Recognition of a Cytobacillus sulfotransferase family protein by a nanobody

A helical isoleucine offered its branched hydrocarbon side chain at the heart of this site on a sulfotransferase family protein from Cytobacillus. All three binding loops of the starting nanobody met there. Every structure and binding outcome described here was computed, and none was measured in an experiment.

The target sequence was: MTKRMPEIVAKNMMMPFYIPLFSTNFPYVLLWVPKNGCTIVNKWFMYHIGAAGDLSQLNVEMTHNYREFVLRKRSGYDVELKEELLNGEKPIVKIVRNPYRRAVSSFYHALSGDWLIKQLGSTVLEGMSFTSYLLKLKSFGESIHELDKHIAPQYTIGEEQTPIHYVRLENLQHELMDLERIAGLKASPMNEIARSSHHFSSRMKLEGDYANRVISFVYDEDLPTVNSLLNEETKALVEEIFAVDLHFYGYKLGEY

The starting binder was: QVQLQESGGGLVQAGGSLRLSCAASGTTVSISNMGWYRQAPGKERELVASILTGGYKVYADSVKGRFTISRDNAKNTVYLQMNSLKPEDTAVYYCAVSEFGRPRGGTLEVYWGQGTQVTVSS

Here is the predicted structure of the unmutated complex.
């Protein structure tokens, strides 16, 4: 029987900390990437496998704990998932996001914690501008794919070698409902599932030209909007750095 | 441009069998999600069986063990073998197709056939 992908590609999809969501009784294998609606996608998965319980009580920490300490610790999970990726019949689904919007979300994530921002040459107290953040990312060249997935491109090396259905975060609820209909899954209470989620959006109020303004989470209570960080220079940098995401996932240049 | 032609419906006694066929043009069944749905009078349309891209099969609980979905890629045709038919299986049966987005994603379009009547007499 011909494998549907090379073993190295399946290994790339099964990266530590970002292991695909899989269950025998679920009709899809879900590939997820940080900053691409992970909480909603995890709640949706948990609902359909009967692990969600009372959705009104299900929070970000509970979804993380289920994935990391229940799901992936189940005996045989990695072996069964690998077999499904290589030889299975379940469609592989990946949630992707507009690279301009994701770059801003990743920038704010990097500013929020010492671990990541120190690798970019700064501290939480010093902060960074969006322009200097992007220039630092550009300096990694091809090694950008080895960075933490919160800031690395969404593309997984080799994923073009197997059919994958892409779900866009910008239309996530509608597209998840489509997957329910096609596979005969019970319609989920999407309003409850989607209620999680807006880490930085309530703070993103500043309009203007902020791409070169140094931003620090310690000192800045209000944050620039996506439009206030994207000018001709920073859009060009996003387009250069995340060219593979724009091209491969079919996002139009300049549209966010 | 996508066209679905259903055939094989009719009147059958309870306990009997029928095989529905759905010939497709303008789409390739081997890389599509193909499904059979049914709608009884006064009820909403419901999924009966689906064969997803890659070959994964899904069945409604009410038909598991009695109905089998399959496809013939050479004939670009999907089948629903219905055995042990019951009066409650009486409905108009519709073939439907959708293609998952190419590598670049997209909204799923669903195309429907005209339907074929299945009547199961007691």

Numbering runs sequentially along each chain, without an antibody scheme. The isoleucine, target I182, lay against binder N33 in CDR1, L52 in CDR2, and F100 and L108 in CDR3, while its backbone hydrogen-bonded to binder S50. CDR2 also covered the target loop around E89 to P91, and CDR3 reached the target strand bearing R168. Each variant was made from the working design, the best binder up to that point.

The first variant changed G to S at position 105, and predicted binding fell. This CDR3 glycine had only grazed target Y166. The serine variant could not be placed reliably, so its contacts offered no explanation.

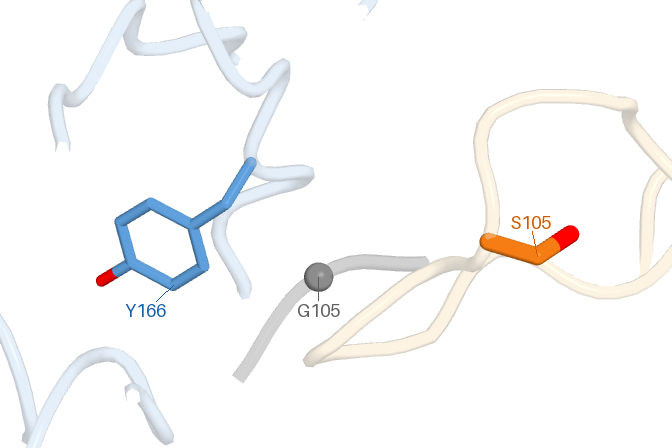
G to S at position 105 is overlaid on the earlier pose near target Y166, with the old residue gray, the new orange and the target blue. Only one of the repeated predictions is pictured each time, with dashes for its possible hydrogen bonds; some don't hold up in repeat predictions, and the text doesn't count them.

For S to L at position 50 with R to W at position 104, computed binding was far lower. Binder S50 had bonded to the backbone of target I182, and binder R104 had touched target R168, Y249 and G250. No dependable complex emerged. The lost hydroxyl or either bulky replacement could have been responsible.

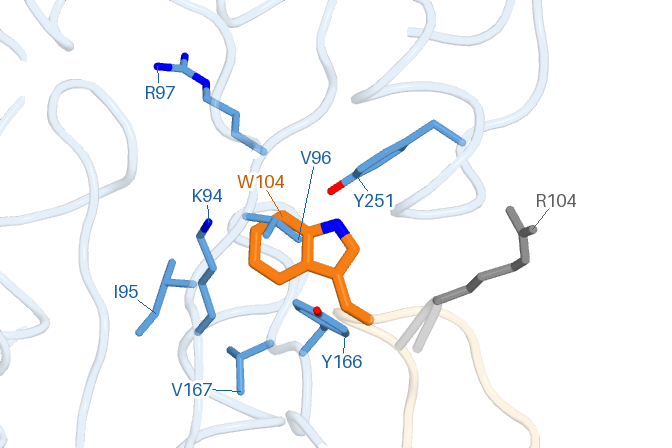
R to W at position 104 is overlaid on the earlier pose near target V96, Y166 and Y251.

With N to V at position 33, the binder was expected to bind much less tightly. The asparagine had rested against target I182, and the variant found no settled position. Valine ordinarily suits an isoleucine neighbor, so that contact did not explain the loss.

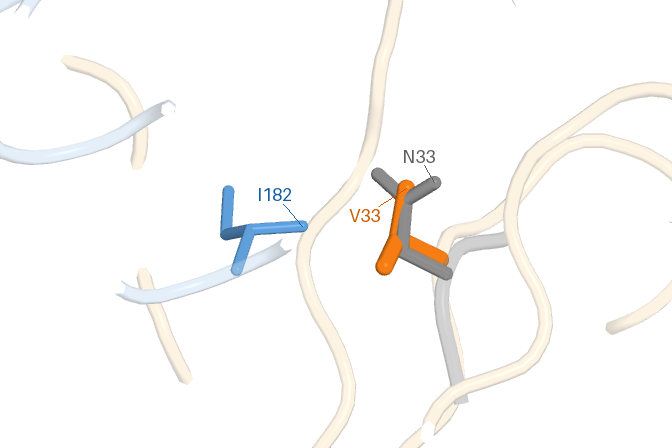
N to V at position 33 is shown beside target I182.

After R to V at position 102, G to L at position 105 and L to D at position 108, modelled binding deteriorated sharply, leaving the pose uncertain. The first two positions had made only glancing contacts, but binder L108 had lain against target D178 and I182. An aspartate there would plausibly repel one and suit the other poorly, though it was not tested alone.

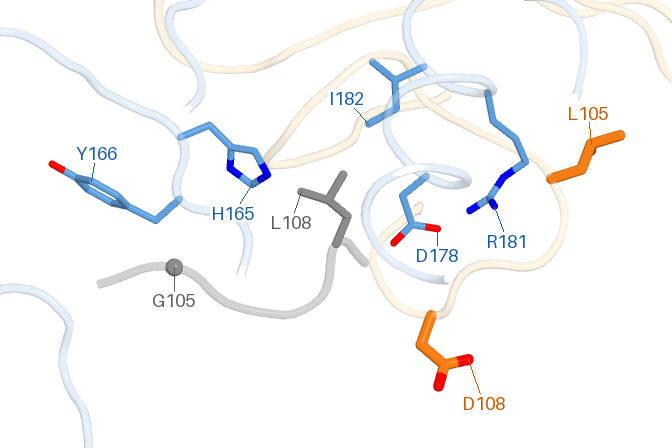
L to D at position 108 and G to L at position 105 are overlaid on the earlier pose near target Y166, D178 and I182.

The variant with G to H at position 54 showed a large predicted loss. This CDR2 glycine had brushed target E89. The histidine ring may have fitted poorly against that loop, but there was no reliable structure to confirm it.

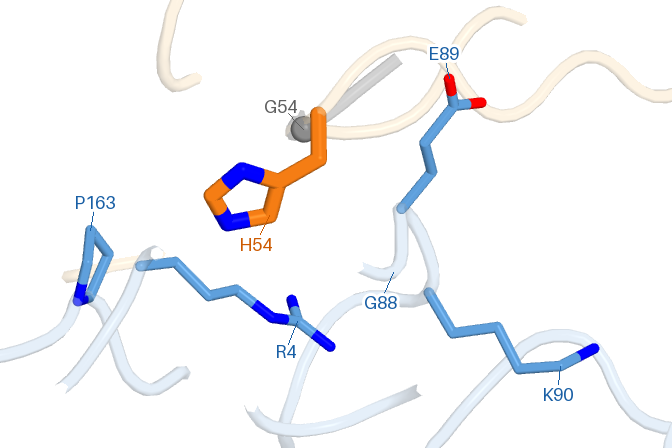
G to H at position 54 is shown with target G88, E89 and K90.

For L to A at position 52, G to F at position 54 and P to S at position 103, computed binding was far lower, with no clear placement. Binder L52 had bridged target P91 and I182, whereas the other two had scarcely met the target. Shortening that bridge and again placing a ring at position 54 were both plausible causes.

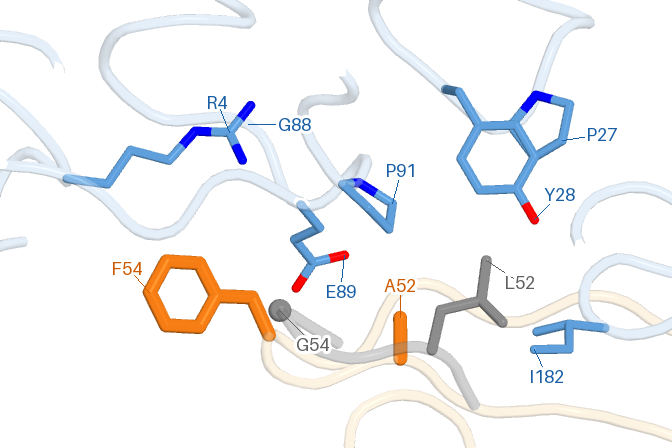
G to F at position 54 and L to A at position 52 are overlaid on the earlier pose near target E89, P91 and I182.

With L to F at position 108, much weaker binding was expected. Leucine had fitted against target D178 and I182, and the phenylalanine variant had no trustworthy pose. Hydrophobic character alone was apparently insufficient here.

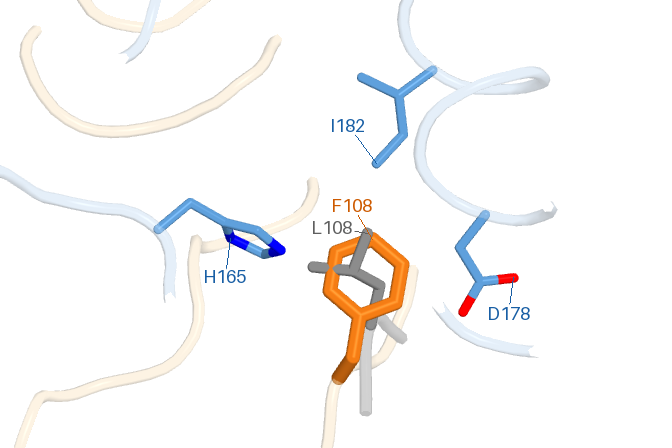
L to F at position 108 is shown with target H165, D178 and I182.

After Y to F at position 56, R to L at position 104 and G to P at position 106, predicted binding deteriorated greatly. Binder Y56 had covered target P27, E89 and K90, binder R104 had bonded through its backbone to target R168, and binder G106 had skimmed target E175. Proline may have distorted CDR3, but the complex was uncertain and the three effects were inseparable.

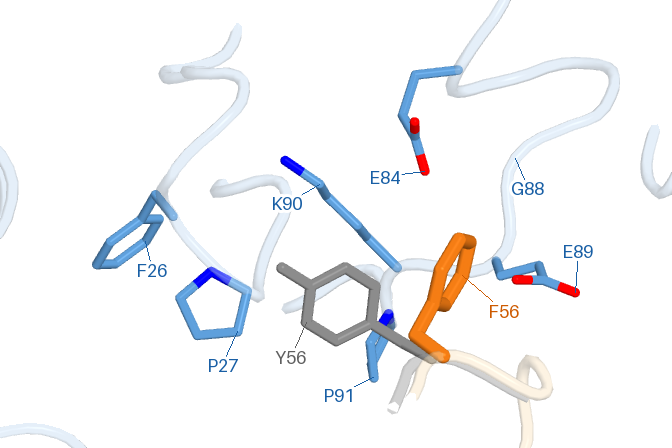
Y to F at position 56 is overlaid on the earlier pose near target P27, E89 and K90.

Combining I to N at position 31, G to R at position 54 and G to S at position 105 gave predicted parity with the working design. The arginine hydrogen-bonded to the backbone of target E84, L85, G88 and K90, while binder N31 made no lasting contact and S105 grazed target R168. Binder P103 gained contacts, but T53 and F100 lost some, perhaps offsetting the new bonds. The starting binder remained the working design.

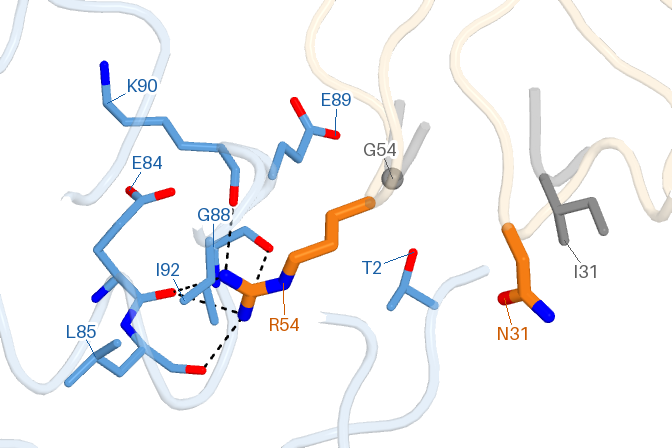
G to R at position 54 and I to N at position 31 are shown with target E84, L85, G88 and K90.

For G to F at position 106, modelled binding was far lower. A light contact with target E175 gave way to an unresolved pose. As with proline earlier, the loop may have missed the smallness or flexibility of glycine.

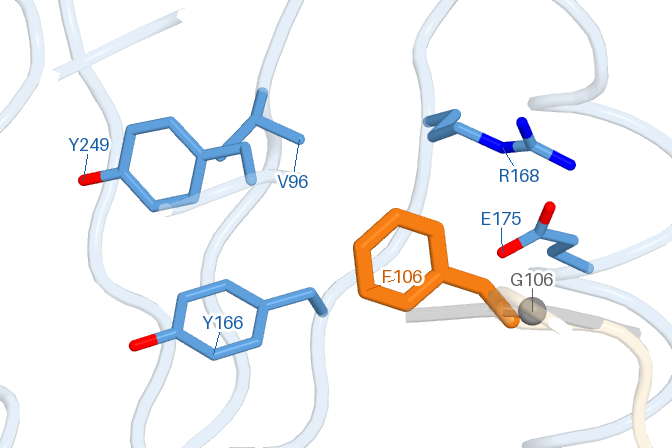
G to F at position 106 is shown with target Y166, R168 and E175.

With G to R at position 54, R to G at position 102 and T to G at position 107, the binder was expected to bind more tightly. Binder R54 lay against target E89 and bonded to the backbone of target G88, despite the nearby positive charge of target R4. The new glycines replaced side chains that had hardly touched the target. They may have let CDR3 settle, since binder P103 now met target Y166 and Y249 and made a backbone hydrogen bond to target R168. Binder T53 and F100 again lost contacts. No single change could be credited, and all three were carried forward.

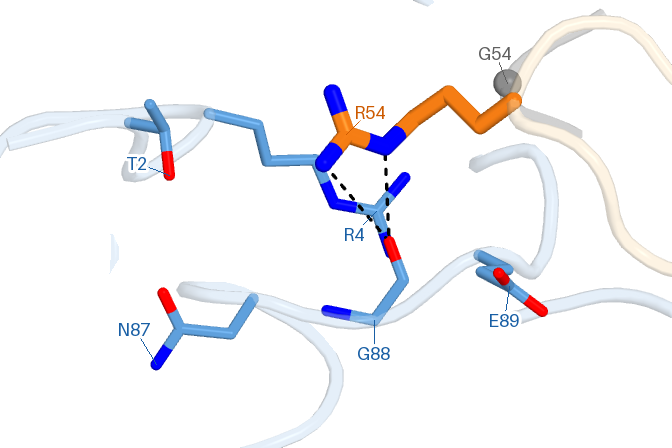
G to R at position 54 is shown with target R4, G88 and E89.

After S to E at position 50, computed binding deteriorated severely, and no convincing complex remained. Both leucine and glutamate had now featured in large losses here, suggesting that the bond to the backbone of target I182 called for a small polar side chain.

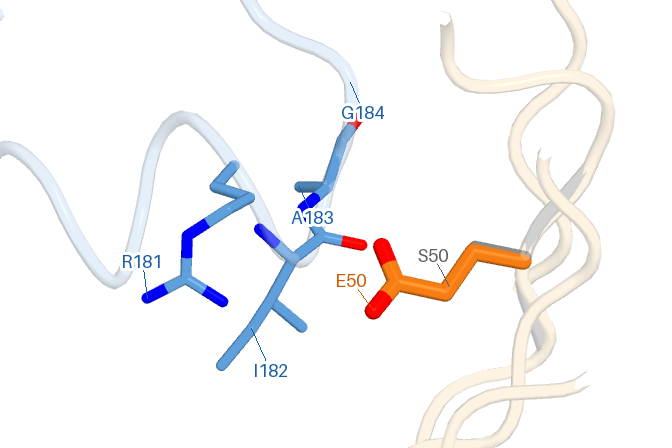
S to E at position 50 is overlaid on the earlier pose near target R181, I182 and A183.

The variant with G to R at position 55, F to R at position 100 and L to H at position 108 gave a large predicted loss and no reliable pose. Binder G55 had only brushed target E89, but binder F100 had covered target P91 and H165, and binder L108 had covered target H165, D178 and I182. Polar replacements probably suited this largely nonpolar patch poorly, although none was isolated.

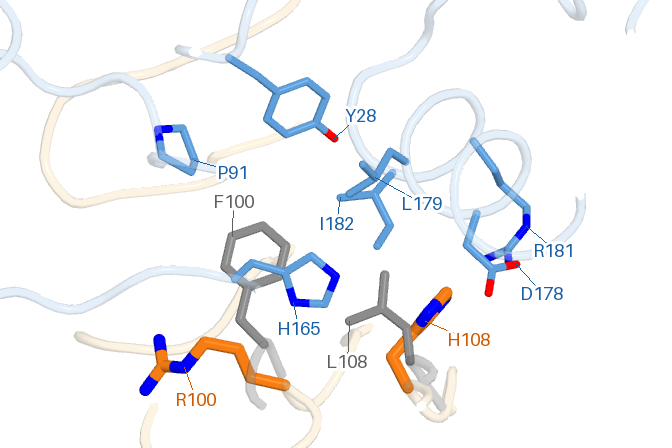
L to H at position 108 and F to R at position 100 are overlaid on the earlier pose near target P91, H165 and I182.

For V to T at position 110, predicted binding was higher. The CDR3 valine had made no lasting contact. Threonine, similar in shape but bearing a hydroxyl, hydrogen-bonded to target R181, a likely source of the gain. Binder framework residue Y37 also came against that arginine, and binder F100 against target I182. The change joined the working design.

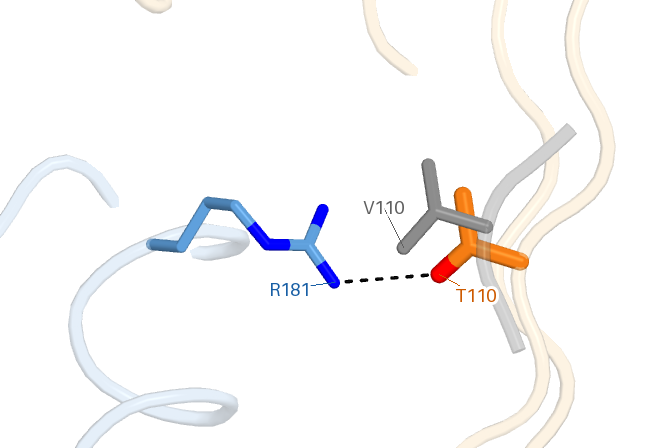
V to T at position 110 is shown with target R181.

With I to N at position 31, N to V at position 33 and G to S at position 105, the binder was expected to bind about as tightly. Position 31 still had no steady partner, position 33 still touched target I182, and position 105 kept the backbone bond it had by then formed with target R168. CDR3 gained two backbone hydrogen bonds, while binder F100 left target P91. These changes were not kept, but two that had been harmful alone were tolerated in this setting.

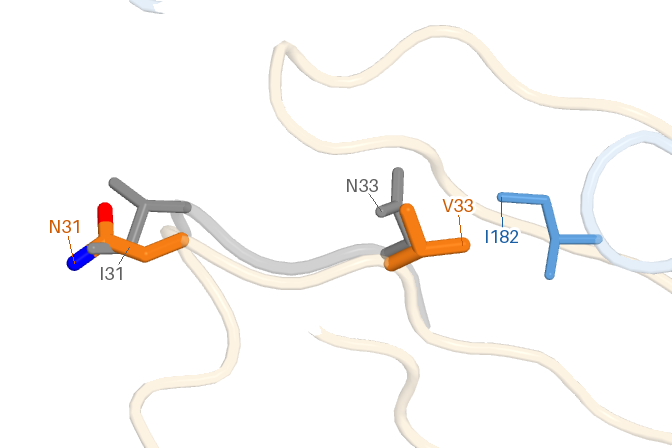
N to V at position 33 and I to N at position 31 are shown with target I182.

After N to V at position 33 and V to T at position 58, modelled binding improved. Binder V33 kept the contact with target I182. In CDR2, threonine preserved valine's contact with target A183 and added a hydrogen bond to its backbone. Binder R54 left target R4 and gained bonds to the backbone of target E84, L85 and K90. The new hydroxyl and the relieved repulsion may both have helped, though neither change was tested alone in this setting. Both were kept.

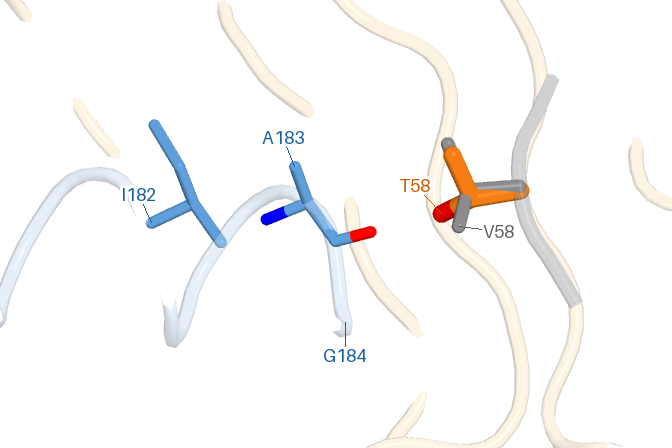
V to T at position 58 is shown with target I182, A183 and G184.

The variant with S to N at position 32 and G to S at position 105 showed a large predicted loss and could not be placed with confidence. Binder S32 in CDR1 had lacked a steady partner, and serine at position 105 had previously preserved the bond to target R168, so the contacts did not explain the result.

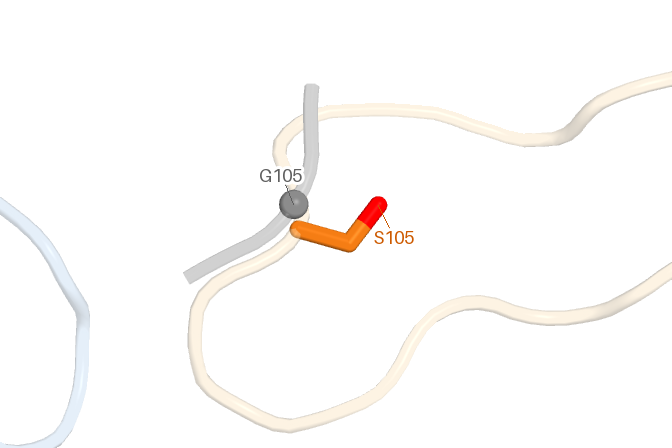
G to S at position 105 is shown with no target residue close enough to draw.

The best design therefore carried N to V at position 33, G to R at position 54, V to T at position 58, R to G at position 102, T to G at position 107 and V to T at position 110. Its predicted binding was far better than that of the starting binder, and its interface was modelled with confidence.

Its sequence was: QVQLQESGGGLVQAGGSLRLSCAASGTTVSISVMGWYRQAPGKERELVASILTRGYKTYADSVKGRFTISRDNAKNTVYLQMNSLKPEDTAVYYCAVSEFGGPRGGGLETYWGQGTQVTVSS

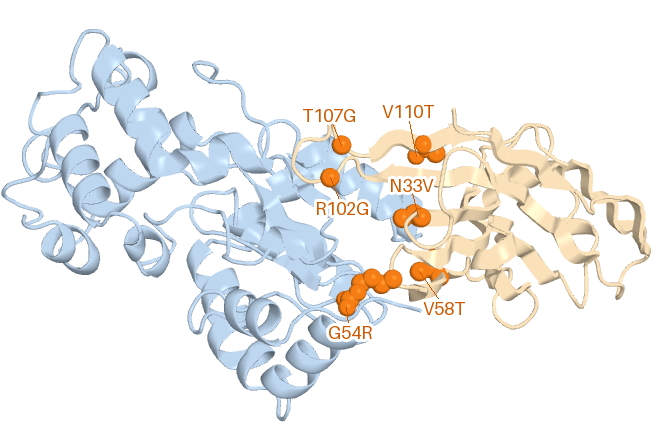
The final complex is shown with the target pale blue, the binder pale orange and the changed side chains as orange spheres.

The predictions favored a nonpolar center ringed by hydrogen bonds. Binder V33, F100 and L108 surrounded target I182, while binder L52 and Y56 covered the area around target P91 and P27. Small hydroxyl side chains suited binder positions 50, 58 and 110, pairing respectively with the backbone of target I182, the backbone of target A183, and target R181. Arginine at binder position 54 reached the target backbone between E84 and K90, and a glycine-rich CDR3 presented its own backbone to target R168. The predictions disfavored larger residues at binder position 50, rings at 54, replacement of binder G106 or L108, and added charge in the nonpolar center, although some of that evidence came from combined changes. Valine at binder position 33 depended on its setting, and serine at 105 never featured in a gain.